Student: What surface does this nanobody cover?

Tutor: A stretch of beta strands rich in aromatic and aliphatic residues, plus nearby loops and part of a helix, on a DUF600 family protein from Bacillaceae. All structures and binding effects here are computed, so experiments might disagree.

Student: The target is: MEKELNRLYREVAETVNEMIPEEWEKFYFYAQISETGGGTYFFYNNLRSKEKYKYSVGIPFKYEVDEEEFERKEDSLYKLSKELRNVFKDNQQKTLVLLYDVS

The starting nanobody, numbered sequentially rather than by an antibody scheme, is: QVQLVESGGGLVQPGGSLRLSCAASGFTLSDYPNAWFRQAPGKEREGVSWLLDEGGGTTYVDSVKDRFTISRHNANNTVYLQMNMLKPEDTAIYYCAALRIYRPGDPGGGHDYWGQGTQVTVSS

Predicted complex (target, then binder):
């Protein structure tokens, strides 16, 4: 269990890091998992403006990223979030918030 | 007993203002990210505003940016949503939340806290 959780935490971090088009200090990864709908998004700051968080939904509009690749990574994050929920075995938990800092 | 209780909703004209309050008991709000969500009839619940960390880091969805302000008053363990320049599309049930944070190494467990919701209706 601990090894599987550590892999999942690492894979979320790696995927989000690939999606952020700049240096970052901290991000909050948010996932909502439900039968009727769900999704993932994140908020990050950078080292130059630590009090200002940017919303992941805005990245494709501001940075001219490959939208198909960005969507594929969003799908990957949703799959990872479902794996995390299953490892937690929390039937009532439908929302996940993960916090990552640059070490 | 742990709970979140929203108040301050109501009927308001377009262009008006409302201030929502969310009082927490049984735990400390500042230990968690705080957020406001809303759900309009027939739509999925959506986040609108977040207070993410102790440094006062905030963010908003674009549709409410510069109109809504999230804040917290630690002495009374209450988070607020000041809503200005209200529009009919802001009509919804508003919920406050204190969200469980997981960090690398966390074994899991714990719960988010949610309020019961307060209705905001913006009608001409």
């Amino acid at each position: 269990m601990e090894k599987e959780l550590n892999r999942l935490y690492r894979e979320v971090a790696e995927t989000v890091n690939e999606m952020i088009p700049e240096e970052w200090e901290k991000f909050y990864f948010y996932a909502q998992i439900s039968e009727t709908g769900g999704g993932t998004y994140f908020f990050y700051n950078n080292l130059r403006s630590k009090e200002k968080y940017k919303y992941s939904v805005g990245i494709p509009f501001k940075y001219e990223v490959d939208e198909e690749e960005f969507e594929r990574k969003e799908d990957s994050l949703y799959k990872l979030s479902k794996e995390l929920r299953n490892v937690f075995k929390d039937n009532q938990q439908k929302t996940l918030v993960l916090l990552y800092d640059v070490s | 007993q742990v709970q979140l209780v929203e108040s301050g909703g109501g009927l308001v004209q377009p262009g008006g203002s409302l201030r929502l309050s969310c009082a927490a008991s049984g735990f400390t709000l500042s230990d968690y990210p705080n957020a406001w969500f809303r759900q309009a009839p027939g739509k999925e619940r959506e986040g609108v505003s977040w207070l993410l960390d102790e440094g006062g880091g905030t963010t908003y969805v674009d549709s409410v940016k510069d109109r809504f302000t999230i804040s917290r008053h630690n002495a009374n363990n209450t988070v607020y949503l000041q809503m200005n320049m209200l529009k009919p599309e802001d009509t919804a049930i508003y919920y406050c939340a204190a969200l469980r944070i997981y960090r690398p190494g966390d074994p899991g467990g714990g719960h988010d806290y949610w309020g019961q919701g307060t209705q905001v209706t913006v009608s001409s």

The first step swaps binder Thr58 to Leu, Pro104 to Val and Asp112 to His. What happens?

Tutor: Pro104 rests on target Tyr100, while Thr58 grazes target Glu51 and Tyr53, and Asp112 grazes Gln93 and Thr95. Predicted affinity falls sharply. No reliable pose emerges, so contacts cannot explain why.

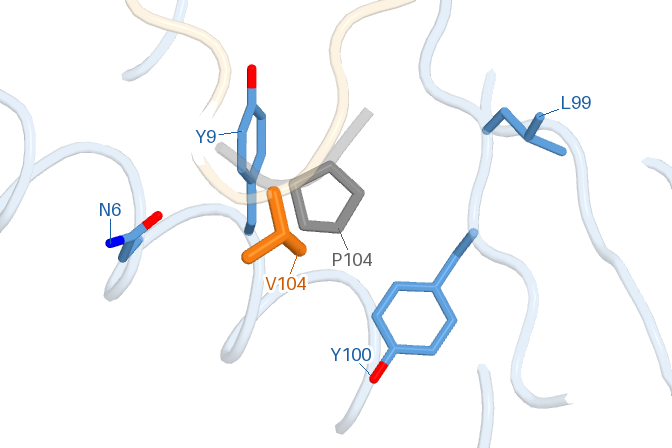
Pro104 to Val near target Tyr9 and Tyr100, with the old side chain gray, the new orange and target residues blue. The close-ups each come from a single predicted structure, whose polar contacts are dashed; the description keeps to bonds found in a majority of the models.

Student: What about Leu52 to Val with Arg100 to Ile?

Tutor: Leu52, in CDR2, touches target Tyr28, Phe43 and Tyr53, and its backbone hydrogen-bonds to Tyr28. Arg100 skims target Val97. Predicted affinity falls. Valine loses Phe43 and that bond, possibly loosening the fit, and Ile100 makes no lasting contact.

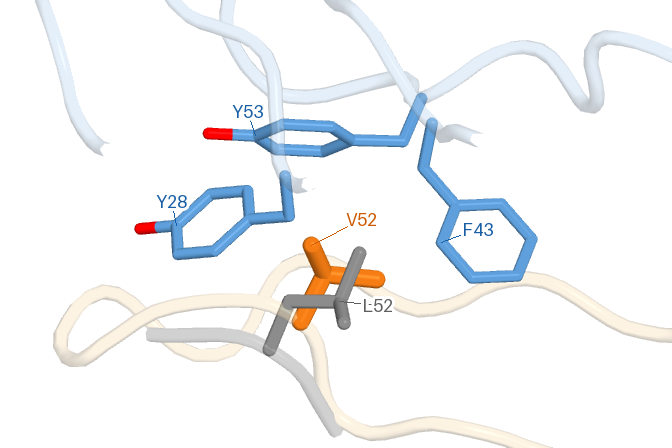
Leu52 to Val beside target Tyr28, Phe43 and Tyr53.

Student: And Pro33 to Met with Pro107 to Ile?

Tutor: Pro33, in CDR1, meets target Tyr28; Pro107, in CDR3, brushes target Leu5 and Phe88. Predicted affinity rises, making this the running best. Met33 adds target Val97 and Ile107 settles against Leu5, so either may help by burying hydrophobic surface.

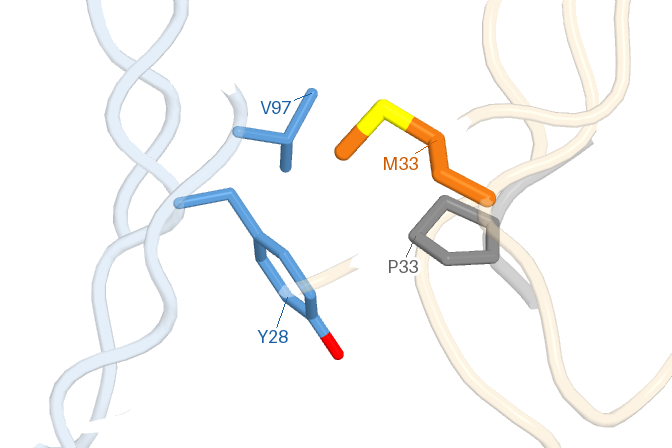
Pro33 to Met beside target Tyr28 and Val97.

Student: Then Met33 to Ala and Gly57 to Ala?

Tutor: Met33 spans target Tyr28 and Val97, and Gly57 hardly reaches target Glu51 and Tyr53. Predicted affinity rises, and both swaps stay. Ala33 only grazes target Tyr30 and Val97, but Ala57 rests on Tyr53 and binder Trp50 gains Tyr30. Methionine's contacts seem dispensable.

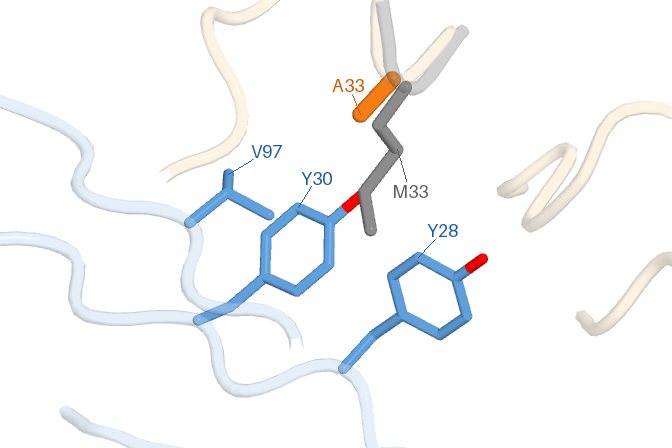
Met33 to Ala near target Tyr28, Tyr30 and Val97.

Student: How do Thr59 to Leu and Arg103 to Ile fare?

Tutor: Thr59 lies against target Phe43, and Arg103 against target Leu99. There is a large fall in predicted affinity. Leu59 adds target Tyr53, but Ile103 merely skims target Tyr9 and Leu99, and binder Trp50 loses target Tyr41. The losses probably outweigh the gain.

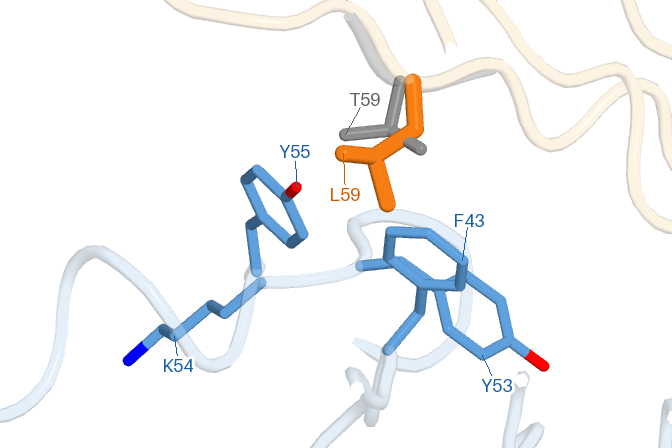
Thr59 to Leu near target Phe43, Tyr53 and Tyr55.

Student: What follows from Leu52 to Trp and Asp112 to Thr?

Tutor: Leu52 sits among its three target aromatics, while Asp112 brushes target Gln93 and Thr95. Predicted affinity falls steeply. Trp52 loses target Tyr53, the pose shifts, and framework hydrogen bonds to target Gln32 and Thr36 disappear. Tryptophan may be too bulky here.

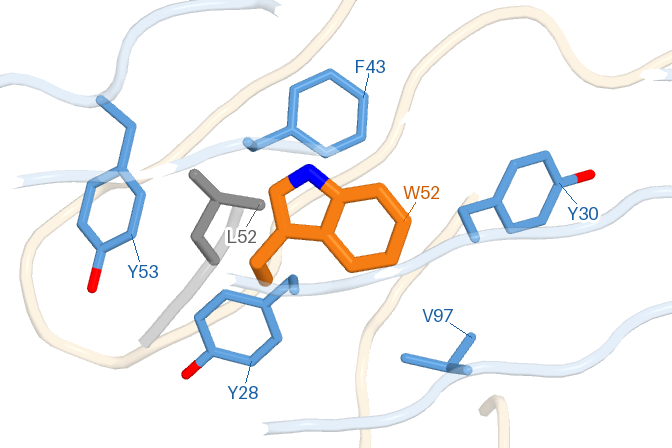
Leu52 to Trp among target Tyr28, Tyr30, Phe43 and Tyr53.

Student: Suppose Leu52 to Val and Arg100 to Ile come with Gly55 to Ala?

Tutor: Leu52 has those same partners, Arg100 skims target Val97, and Gly55 has no stable contact. Predicted affinity rises, and all three join the running best. Val52 now keeps all three aromatics, Ile100 skims Val97, and Ala55 remains free. Binder Asp53 gains packing against target Tyr28 and Tyr53, and binder Tyr102 hydrogen-bonds to target Gln93. Either Ala55 or the swaps kept earlier could explain the reversal from step two.

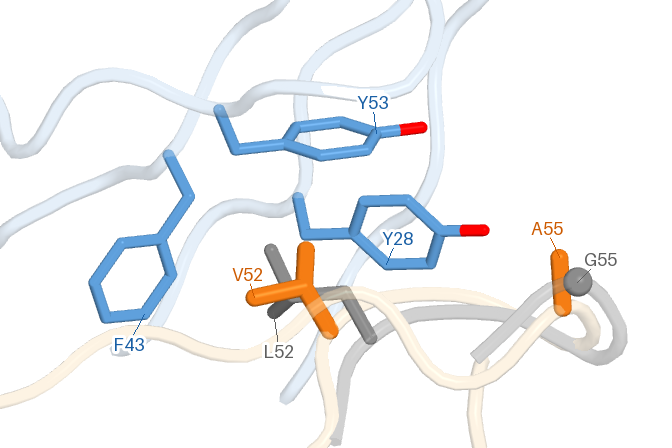
Leu52 to Val and Gly55 to Ala, with target Tyr28, Phe43 and Tyr53.

Student: Next, Ala57 to Val, Leu99 to Asn and Gly109 to Asp?

Tutor: Ala57 touches target Tyr53, binder Leu99 covers target Thr95 and Val97, and Gly109's backbone bonds to target Asp90. Predicted affinity falls. Val57 adds target Glu51, Asn99 loses Thr95, and Asp109 trades its bond for contact with target Lys89. Polar asparagine may suit the Val97 patch poorly.

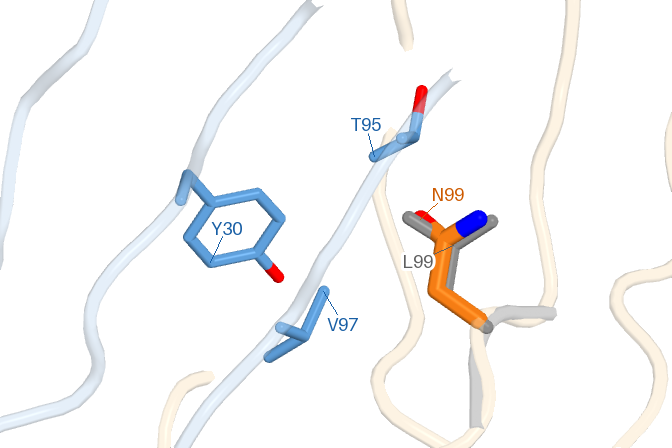
Binder Leu99 to Asn near target Tyr30, Thr95 and Val97.

Student: What of Asp53 to Ile, Gly105 to Tyr and Ile107 to Arg?

Tutor: Asp53 contacts target Tyr28 and hydrogen-bonds to Tyr53. Gly105 grazes the target helix, and Ile107 touches target Leu5 while bonding backbone to backbone with Lys89. Predicted affinity falls a long way. Tyr105 reaches target Asn6 and Tyr9, and Arg107 forms a salt bridge with target Glu2, but these apparently cannot offset losses that include both those hydrogen bonds.

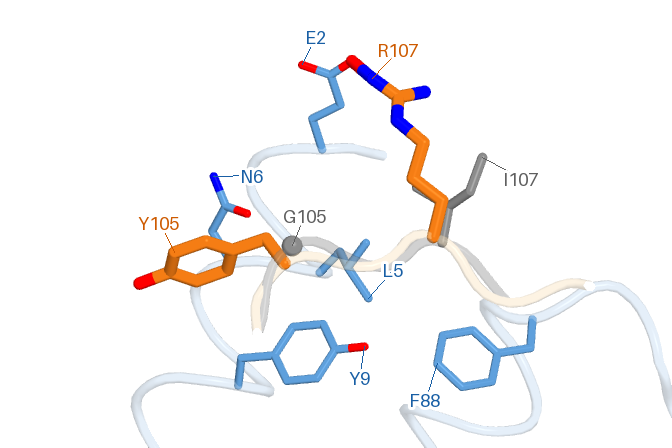
Ile107 to Arg and Gly105 to Tyr near target Glu2, Leu5, Asn6 and Tyr9.

Student: And Arg103 to Ile with Gly110 to Lys?

Tutor: Arg103 now pairs with target Asp101, lies on target Leu99 and bonds through its backbone to Tyr9. Gly110 brushes target Asp90. The result is a fall in predicted affinity. Lys110 stays peripheral, while isoleucine lacks arginine's charge and reach, making the lost salt bridge and packing likely causes.

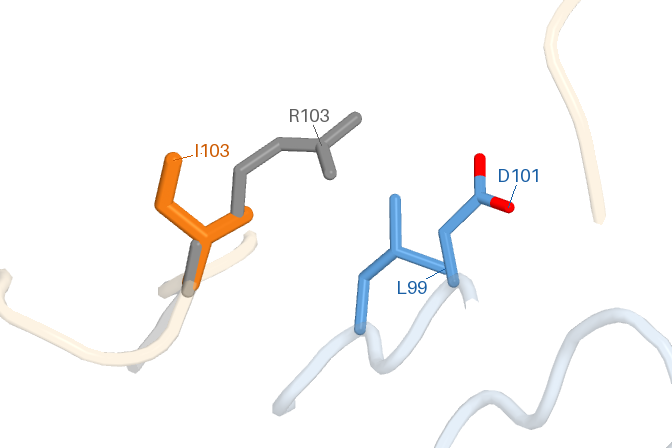
Arg103 to Ile beside target Leu99 and Asp101.

Student: How about Val52 to Ser, Tyr102 to Leu and Ile107 to Val?

Tutor: Val52 holds its aromatic trio, and Ile107 holds target Leu5 and Lys89. Tyr102 lies against target Phe88 and Leu96, bonds to Gln93, and pairs its backbone with target Val97 and Leu99. Predicted affinity falls heavily. Ser52 retains only Tyr28, and Val107 only Leu5. Leu102 exchanges Leu96 for Leu98 and loses the Gln93 bond. All three could contribute.

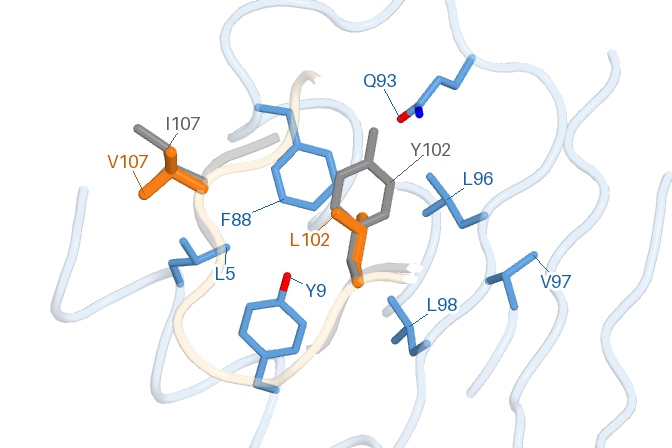
Tyr102 to Leu and Ile107 to Val near target Leu5, Phe88, Gln93 and Leu96.

Student: What do Ala33 to Tyr, Trp50 to Ser and Thr59 to Trp do?

Tutor: Ala33 skims target Tyr30 and Val97, and Thr59 touches Phe43. Trp50 covers target Tyr30, Tyr41 and Phe43, hydrogen-bonding to Tyr41. Predicted affinity falls. Ser50 scarcely reaches Phe43, and new packing by Tyr33 on Val97 and Trp59 on target Tyr55 probably cannot replace the missing ring.

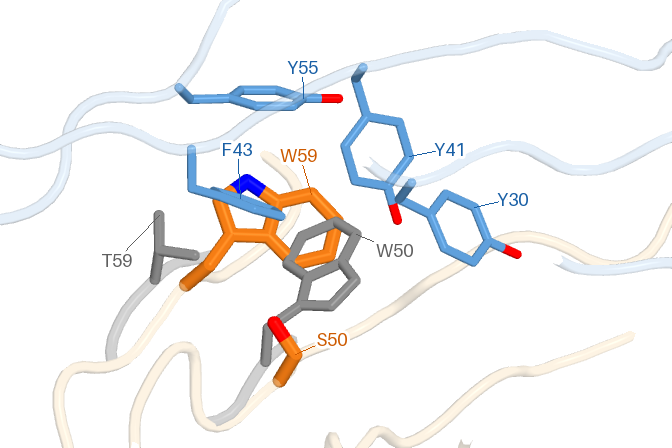
Trp50 to Ser and Thr59 to Trp near target Tyr30, Tyr41, Phe43 and Tyr55.

Student: Then Ala57 to Met, Leu99 to Ile and Tyr102 to Glu?

Tutor: Their target partners are Tyr53 for Ala57, Thr95 and Val97 for Leu99, and Phe88, Leu96 and Gln93 for Tyr102's side chain. Predicted affinity falls sharply. Met57 adds target Phe43 and Ile99 keeps its partners. Glu102 preserves the backbone pairing and meets target Leu98, but loses tyrosine's three contacts. A charge likely fits badly in this hydrophobic spot.

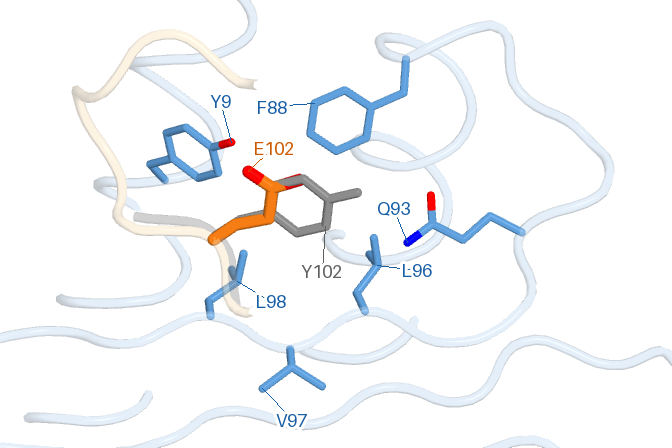
Tyr102 to Glu near target Phe88, Gln93 and Leu96.

Student: And Tyr102 to Ser with Gly108 to Val?

Tutor: Tyr102 sits as before, and Gly108 brushes target Phe88 and Lys89. A large fall in predicted affinity follows. Val108 leans on Phe88, but Ser102 keeps only the backbone pairing, which suggests that the ring matters too.

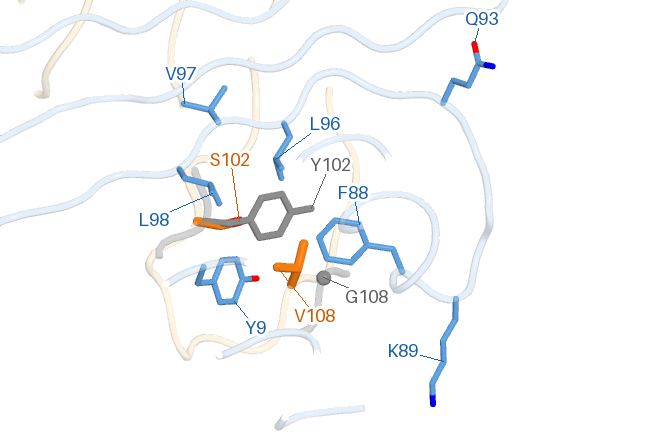
Tyr102 to Ser and Gly108 to Val near target Phe88, Lys89 and Leu96.

Student: What about Val52 to Gly and Thr59 to Ser?

Tutor: Both touch target Phe43, and Val52 also meets Tyr28 and Tyr53. Here predicted affinity falls. Ser59 keeps Phe43, but Gly52 just grazes Tyr28. The lost packing plausibly outweighs a new salt bridge from binder Glu54 to target Lys26.

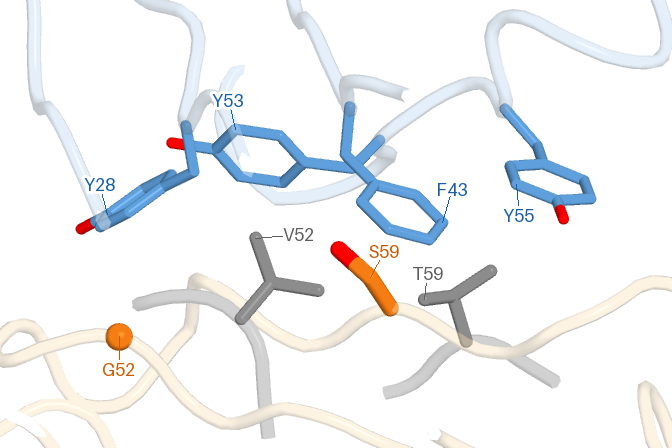
Val52 to Gly and Thr59 to Ser near target Tyr28, Phe43 and Tyr53.

Student: And Gly109 to Leu with Asp112 to Asn?

Tutor: Gly109's backbone bonds to target Asp90, and Asp112 skims target Gln93 and Thr95. Predicted affinity holds about level, so the running best stands. Leu109 gives up that bond and touches target Lys89, while Asn112 hydrogen-bonds to Gln93 and Thr95's backbone. Gains and losses may cancel.

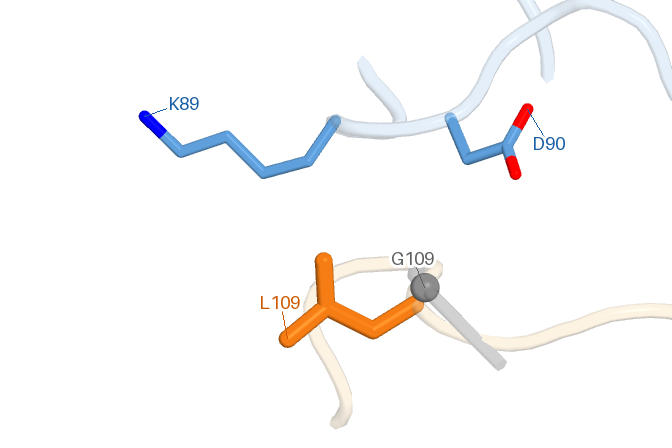
Gly109 to Leu beside target Lys89 and Asp90.

Student: Which design comes out best overall?

Tutor: The one from step seven, with predicted affinity far above the start and a confidently modelled interface. It carries Pro33 to Ala, Leu52 to Val, Gly55 to Ala, Gly57 to Ala, Arg100 to Ile and Pro107 to Ile.

Its sequence is: QVQLVESGGGLVQPGGSLRLSCAASGFTLSDYANAWFRQAPGKEREGVSWLVDEAGATTYVDSVKDRFTISRHNANNTVYLQMNMLKPEDTAIYYCAALIIYRPGDIGGGHDYWGQGTQVTVSS

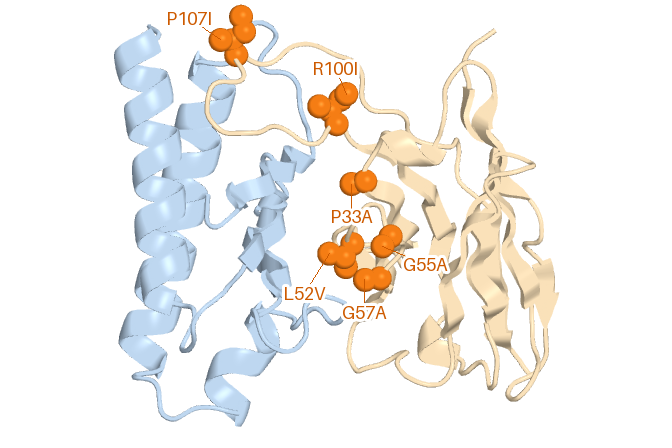
The final complex, with the target pale blue, the binder pale orange and side chains that differ from the start as orange spheres.

Student: So what does this target want from a binder?

Tutor: Swaps come in groups, so individual roles are inferred. Against target Tyr28, Tyr30, Tyr41, Phe43 and Tyr53, the predictions favor a large aromatic at binder position 50, a modest aliphatic at 52, hydrogen-bonding Asp53, and alanines at 33 and 57.

In CDR3, they favor Tyr102, which pairs with the target strand while its ring covers target Phe88 and Leu96. They also favor Arg103 opposite target Asp101, and hydrophobic side chains at binder positions 99 and 107, facing target Val97 and Leu5. They disfavor replacing the rings at 50 or 102, putting tryptophan, serine or glycine at 52, and adding peripheral contacts at the expense of these central ones.